Client: The target is DNA-directed RNA polymerase subunit omega from Shewanella frigidimarina.

Target sequence: MARVTVEDAVNKIGNRFDMILVAARRARQIAVQGKEPMVDEMNDKPTVVALREIELGLVTSNTLDADERQTVREREAAEIAAVAAIAEGRVL

Starting nanobody: QVQLQESGGGLVQAGGSLRLSCAASGSTLSDYPVTWYRQAPGKQREWVATMNSDGRTQYASSVEGRFTLSRDNAKNTVYLQMNSLKPEDTAVYYCNLNLNGRHYWGQGTQVTVSS

The predicted pose of the binder on its target:
Amino acid sequence: MARVTVEDAVNKIGNRFDMILVAARRARQIAVQGKEPMVDEMNDKPTVVALREIELGLVTSNTLDADERQTVREREAAEIAAVAAIAEGRVL
Amino acid sequence: QVQLQESGGGLVQAGGSLRLSCAASGSTLSDYPVTWYRQAPGKQREWVATMNSDGRTQYASSVEGRFTLSRDNAKNTVYLQMNSLKPEDTAVYYCNLNLNGRHYWGQGTQVTVSS
């Protein structure tokens, strides 16, 4: 006799909420930040695109954190370079 | 430092074939997803194909059946075999490595398909 335990049911529900939150975060990267999709968009809404990326294992909470850290570092480096160029008079 | 180098682009007549290569140093390509994008002049960059870390592949509907991903782990290289090329495939092709959310890009290789 096969049956779903309470623990199994809770884990499935929790995983669905986590998936939706990860999908929403990824969808904002695509729609607002202009990040490249890693799958065919097929004229789908960004949240549908994000769900497909998650199903393929291309997106997780950890990959989003790492991508965000890289984006912040790149932005900070560009700001430092721009300030250095102004101080050296190259943009005036 | 992870570096990617695309190669294999060139000028080809419609209906012809090219094989693009994306060679990596500083990381192992087979452990991480590799994606090809392309960008034609004045257009947005467009997704072409992805090879997942487990070797599964996905293709844009515009190229499915004509383009094929493969890899050679000994050479740390992913290939994009492009057959039955059309003028619409003319673009700079970029390789992207998704190293656990850190993205590395090659410089791009030009593909030009004459009609």

Consultant: Every structure and every shift in binding here is a computed prediction, unconfirmed by measurement.

Client: Numbering sequentially along each chain, is binding preserved in the nanobody's Y59Q variant?

Consultant: No, it's predicted to fall. The binder's Tyr59, in CDR2, only grazes target Asp40, yet with glutamine no reliable binding pose emerges. That faint contact hardly explains the loss.

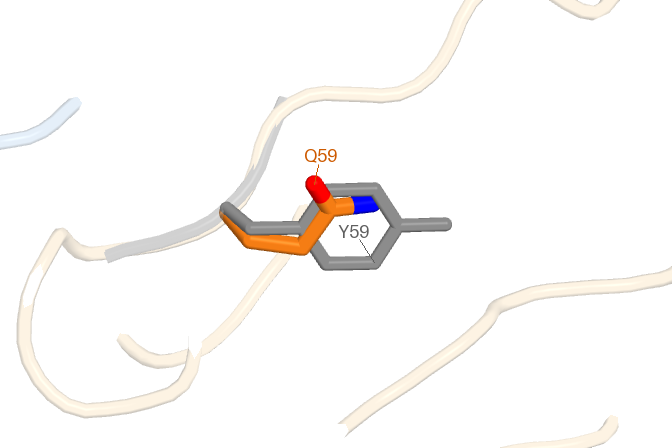
Y59Q is laid onto the earlier pose, old side chain gray and new one orange, with no target residue (blue in these close-ups) near enough to draw. The close-ups each come from a single predicted structure, whose polar contacts are dashed; the text goes by what most predictions agree on, which may be fewer bonds.

Client: In which direction does N98Q push binding?

Consultant: Sharply downward, in the prediction. The binder's Asn98, in CDR3, hydrogen-bonds to the backbone of target Leu58. Glutamine offers the same amide on a longer arm, but the complex becomes uncertain, suggesting that reach matters here.

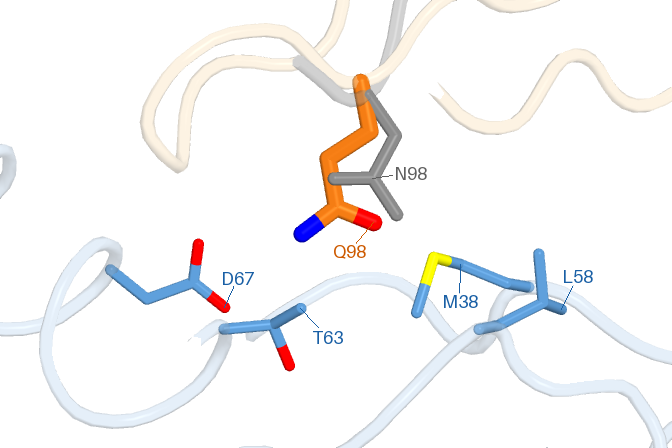
N98Q is shown with target Met38, Leu58, Thr63 and Asp67.

Client: If we introduce H103D, should we expect the binder to improve?

Consultant: Yes, improvement is expected, and this becomes the working design. The backbone of CDR3's His103 hydrogen-bonds to target Gln70, whereas aspartate just brushes target Lys35.

Other binder contacts shift too. Asn52 now rests against target Leu58, Arg56 bonds to the backbone of target Leu56, and Asn98 trades its Leu58 bond for packing on target Met38. Binder Ser61 loses its bond to target Asp40, while binder Arg102 escapes the like charge of target Arg73. The gain may come from this broader resettling.

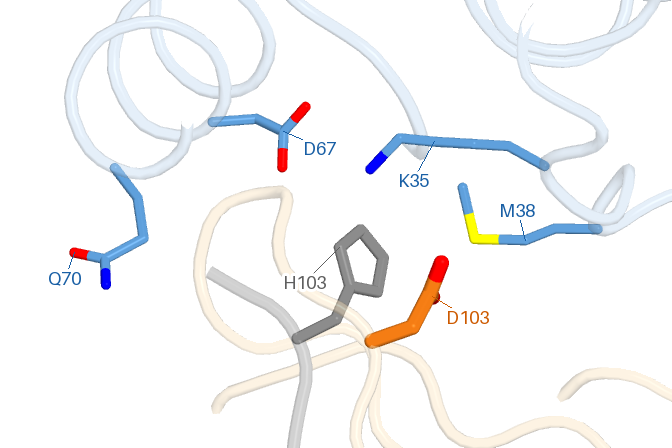
H103D is shown with target Lys35, Met38, Asp67 and Gln70.

Client: Does binding hold up with Q58Y?

Consultant: No, predicted binding drops. The binder's Gln58, in CDR2, lies against target Leu56. Tyrosine keeps that contact and adds a hydrogen bond to the leucine's backbone, while binder Gly101 and Asp103 gain bonds to target Lys35 and Glu36, respectively. These additions don't explain the decline, and they show that more contacts needn't mean a better design.

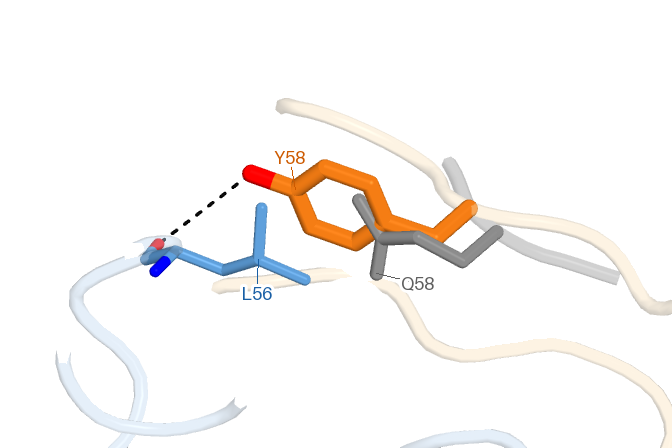
Q58Y is shown with target Leu56.

Client: Which way does N52L+G101K move binding?

Consultant: Steeply downward, as modelled, with no dependable pose. Leucine can't supply the side-chain hydrogen bonding available to CDR2's Asn52, which bonds to the backbone of target Leu56. Lysine adds bulk at CDR3's Gly101, which skims target Lys35, Thr63 and Asp67. Either change could be responsible.

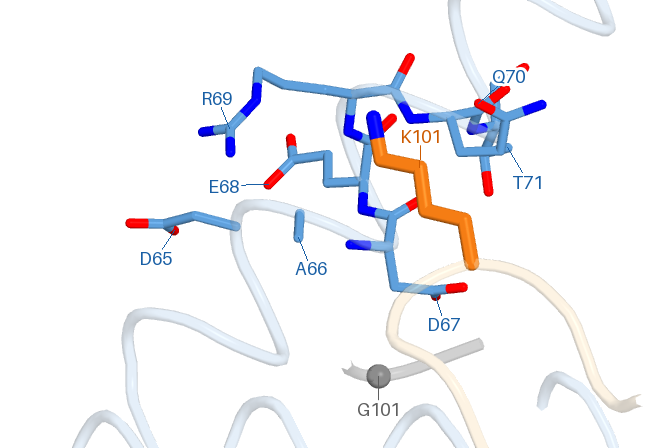
G101K is laid onto the earlier pose beside the target stretch from Asp65 to Thr71.

Client: Should we expect an improvement from Q58M+N98W?

Consultant: No, expect a large decline. Binder Gln58 and Asn98 sit against target Leu56 and Met38, respectively. Hydrophobic replacements might seem suitable, but no convincing complex forms. Tryptophan may be too bulky, though its effect can't be separated from methionine's.

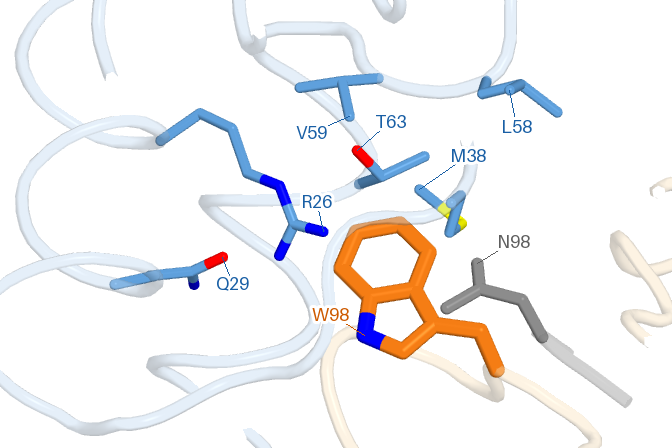
N98W is shown with target residues including Met38, Leu58 and Thr63.

Client: Is binding preserved with P33D?

Consultant: No, it's predicted to be much weaker, and the pose is unresolved. The binder's Pro33, in CDR1, nestles against target Leu58. Aspartate puts a charge beside that hydrophobic side chain and removes proline's backbone constraint, both plausible costs.

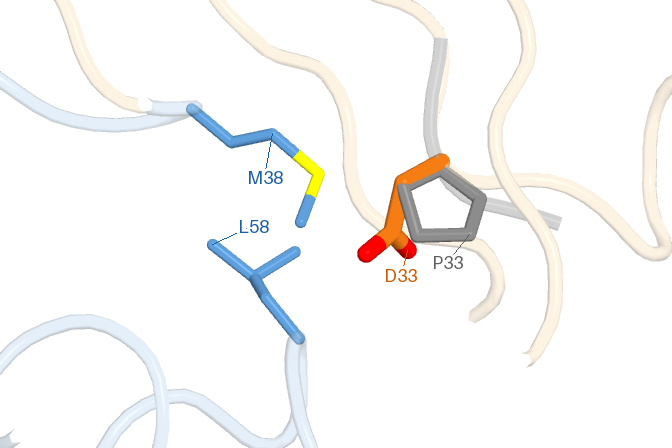
P33D is laid onto the earlier pose with target Met38 and Leu58.

Client: Where does N98S take binding?

Consultant: Far downward, by prediction. Binder Asn98 leans on target Met38, and the smaller serine yields no trustworthy pose. Since the longer glutamine also fares badly, this position seems to need asparagine's particular size and shape, beyond polarity alone.

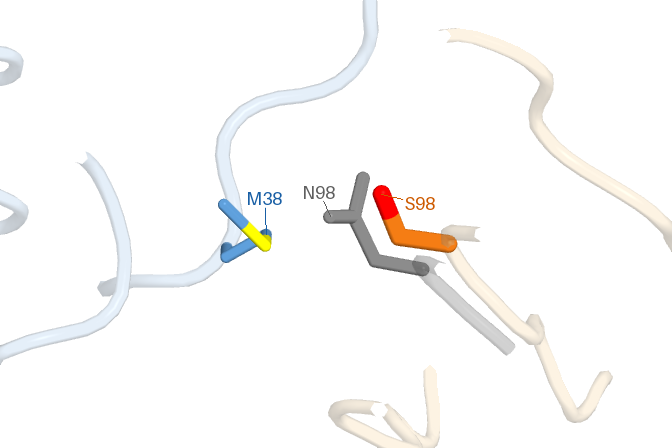
N98S is shown with target Met38.

Client: Would D54E be expected to improve the binder?

Consultant: Yes, it's expected to, and it joins the working design. Neither aspartate nor the longer glutamate at this CDR2 position touches the target consistently. Binder Asn52 even loses its packing on target Leu58, and binder Arg56 its bond to target Leu56, so the contacts leave this gain unexplained.

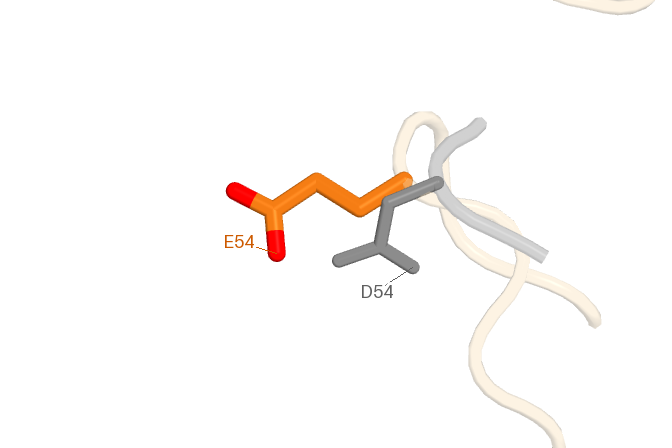
D54E is shown with no target residue near enough to draw.

Client: Is binding preserved with L29I+T35M?

Consultant: Preserved and improved, the prediction says, so both CDR1 changes carry forward. Binder position 29 makes no lasting target contact with either side chain. Binder Thr35 scarcely reaches target Met38, whereas the longer, flexible methionine packs against it. Binder Arg56 also gains a salt bridge to target Glu55 and packing on Leu56. The methionine pairing is an appealing explanation, but L29I may contribute.

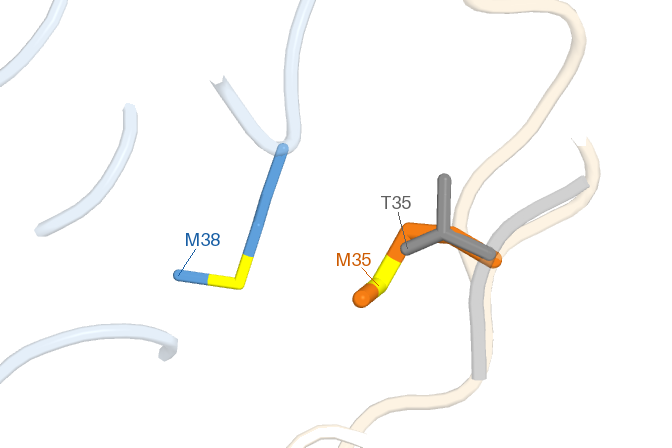
T35M is shown with target Met38.

Client: In which direction does M35F push binding?

Consultant: Strongly downward, as computed. The contact between binder Met35 and target Met38 gives way to an uncertain pose. Phenylalanine is hydrophobic too, but its broad, rigid ring probably fits poorly where methionine can bend and threonine is small enough to sit.

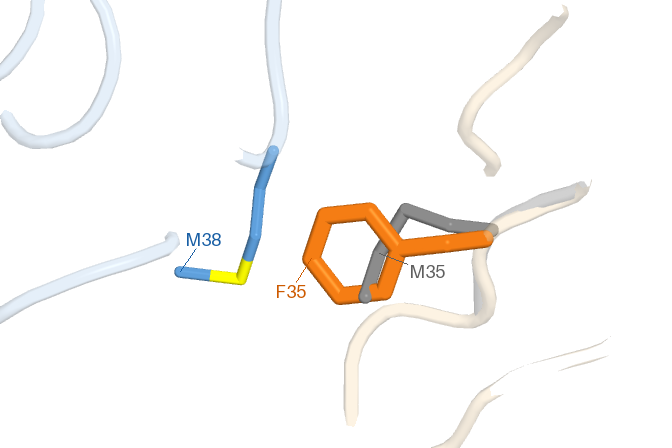
M35F is laid onto the earlier pose with target Met38.

Client: If we introduce N98Q+L99G, should we expect improvement?

Consultant: No, expect a steep decline. Binder Gln98 still contacts target Met38, and neither leucine nor glycine at binder position 99 steadily engages the target. Binder Ser61 regains its bond to target Asp40, but binder Arg102 loses the salt bridges it makes in the working design to target Asp67 and Glu74. Either change might unsettle CDR3.

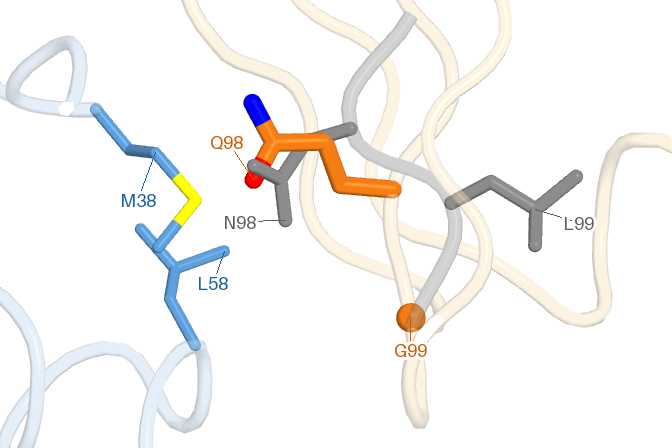
N98Q+L99G is shown with target Met38 and Leu58.

Client: Does binding survive R56F+R102L?

Consultant: It's reduced in the prediction. At binder position 56, phenylalanine gives up arginine's salt bridge to target Glu55 and its packing on Leu56. At 102, leucine still touches target Gln70 but can't pair with Asp67 or Glu74. Binder Arg45 also loses its salt bridge to target Glu36. Lost charge pairing is the likely cost, though neither change can be singled out.

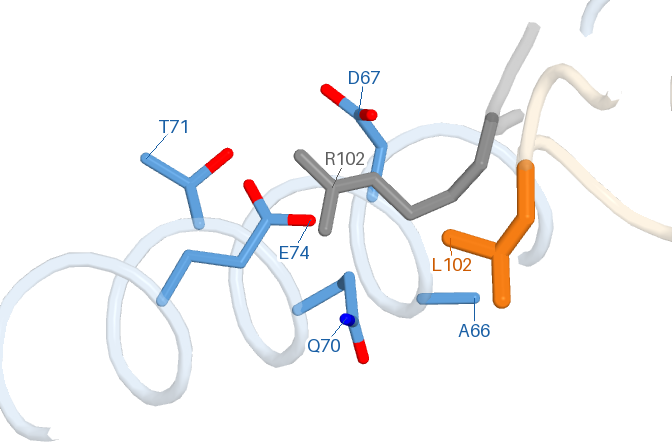
R102L is shown with target Ala66, Asp67, Gln70, Thr71 and Glu74.

Client: Which way does M35T+N98Q send binding?

Consultant: A long way down, as modelled, with no credible pose. Binder Met35 and Asn98 both press against target Met38, and this shortens one while lengthening the other. Restoring threonine evidently doesn't accommodate glutamine, in keeping with N98Q's earlier result.

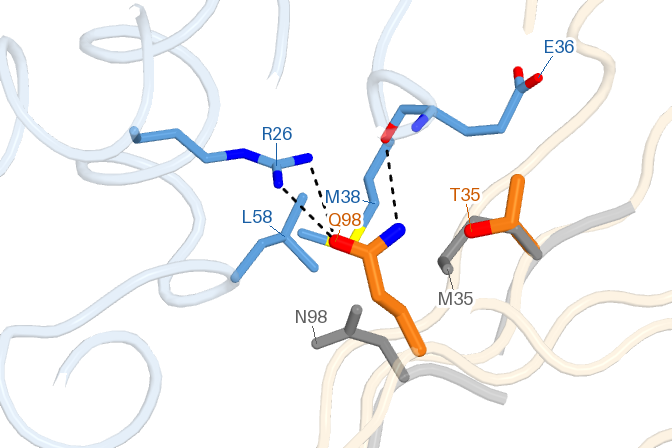
M35T+N98Q is shown with target Arg26, Glu36, Met38 and Leu58.

Client: Should R102S be expected to help?

Consultant: No, expect a decline. Serine only just reaches target Asp67, giving up binder Arg102's salt bridges to Asp67 and Glu74 and its packing on Gln70. With position 102 changed alone, we can infer that the long, positive side chain is worth its closeness to the target's positive Lys35.

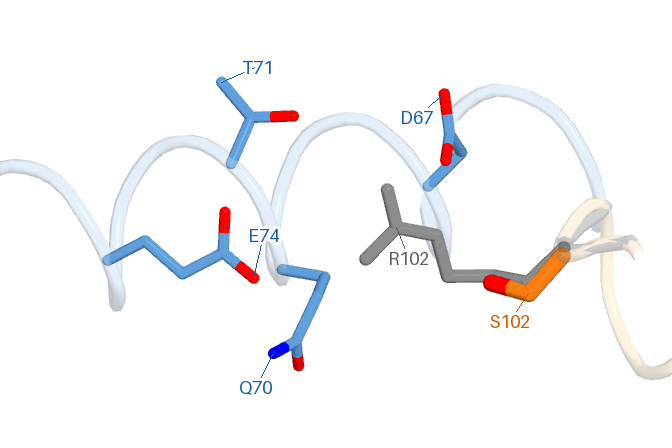
R102S is shown with target Asp67, Gln70, Thr71 and Glu74.

Client: Is binding preserved with D103K?

Consultant: No, it's predicted to fall greatly. Binder Asp103 makes only glancing contact with target Glu36. Lysine forms a salt bridge with it, but the nanobody adopts a different pose, so that attractive pair may come at the expense of the wider interface.

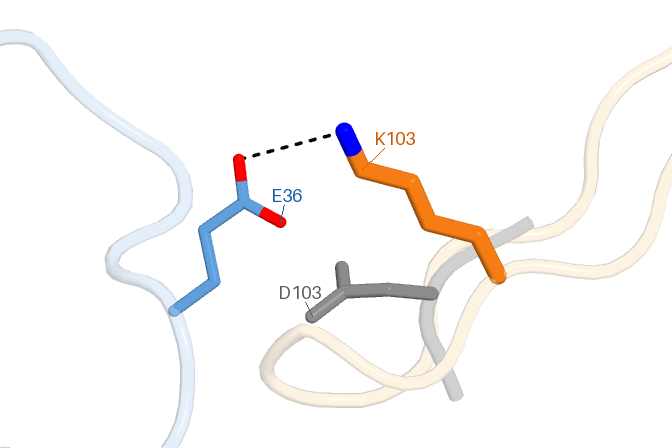
D103K is shown with target Glu36.

Client: Which design comes out best overall?

Consultant: The one carrying L29I+T35M+D54E+H103D. It's predicted to bind far better than the start, with a confidently modelled interface.

Final sequence: QVQLQESGGGLVQAGGSLRLSCAASGSTISDYPVMWYRQAPGKQREWVATMNSEGRTQYASSVEGRFTLSRDNAKNTVYLQMNSLKPEDTAVYYCNLNLNGRDYWGQGTQVTVSS

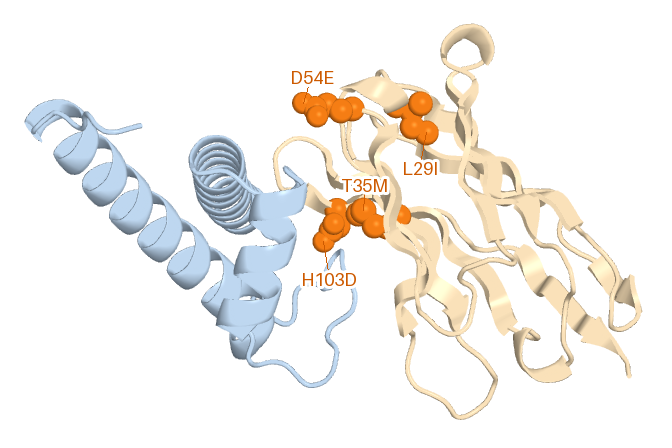
The final complex shows the target in pale blue and the binder in pale orange, with side chains that differ from the start as orange spheres.

Client: What does this target want from a binder?

Consultant: The predictions favor a close fit around target Met38, with flexible methionine at binder position 35 and asparagine at 98. The binder's framework holds the same loop, though no step tests it: Tyr37 and Trp47 bond to its backbone, Trp105 packs on target Glu36, and Arg45 pairs with that glutamate.

Around target Leu56 and Leu58, they favor keeping binder Pro33 and Gln58 for packing, alongside the polar Thr50 and Asn52, which bond to the target's backbone. Arginine suits binder position 102, facing target Asp67 and Glu74, and probably 56, facing Glu55. They also favor binder Tyr59, Glu54 and Asp103, for reasons the direct contacts don't settle.

They disfavor aspartate at binder position 33, aromatic rings at 35 or 58, resizing Asn98, removing the charge at 102, and lysine at 103, even though it offers a new salt bridge.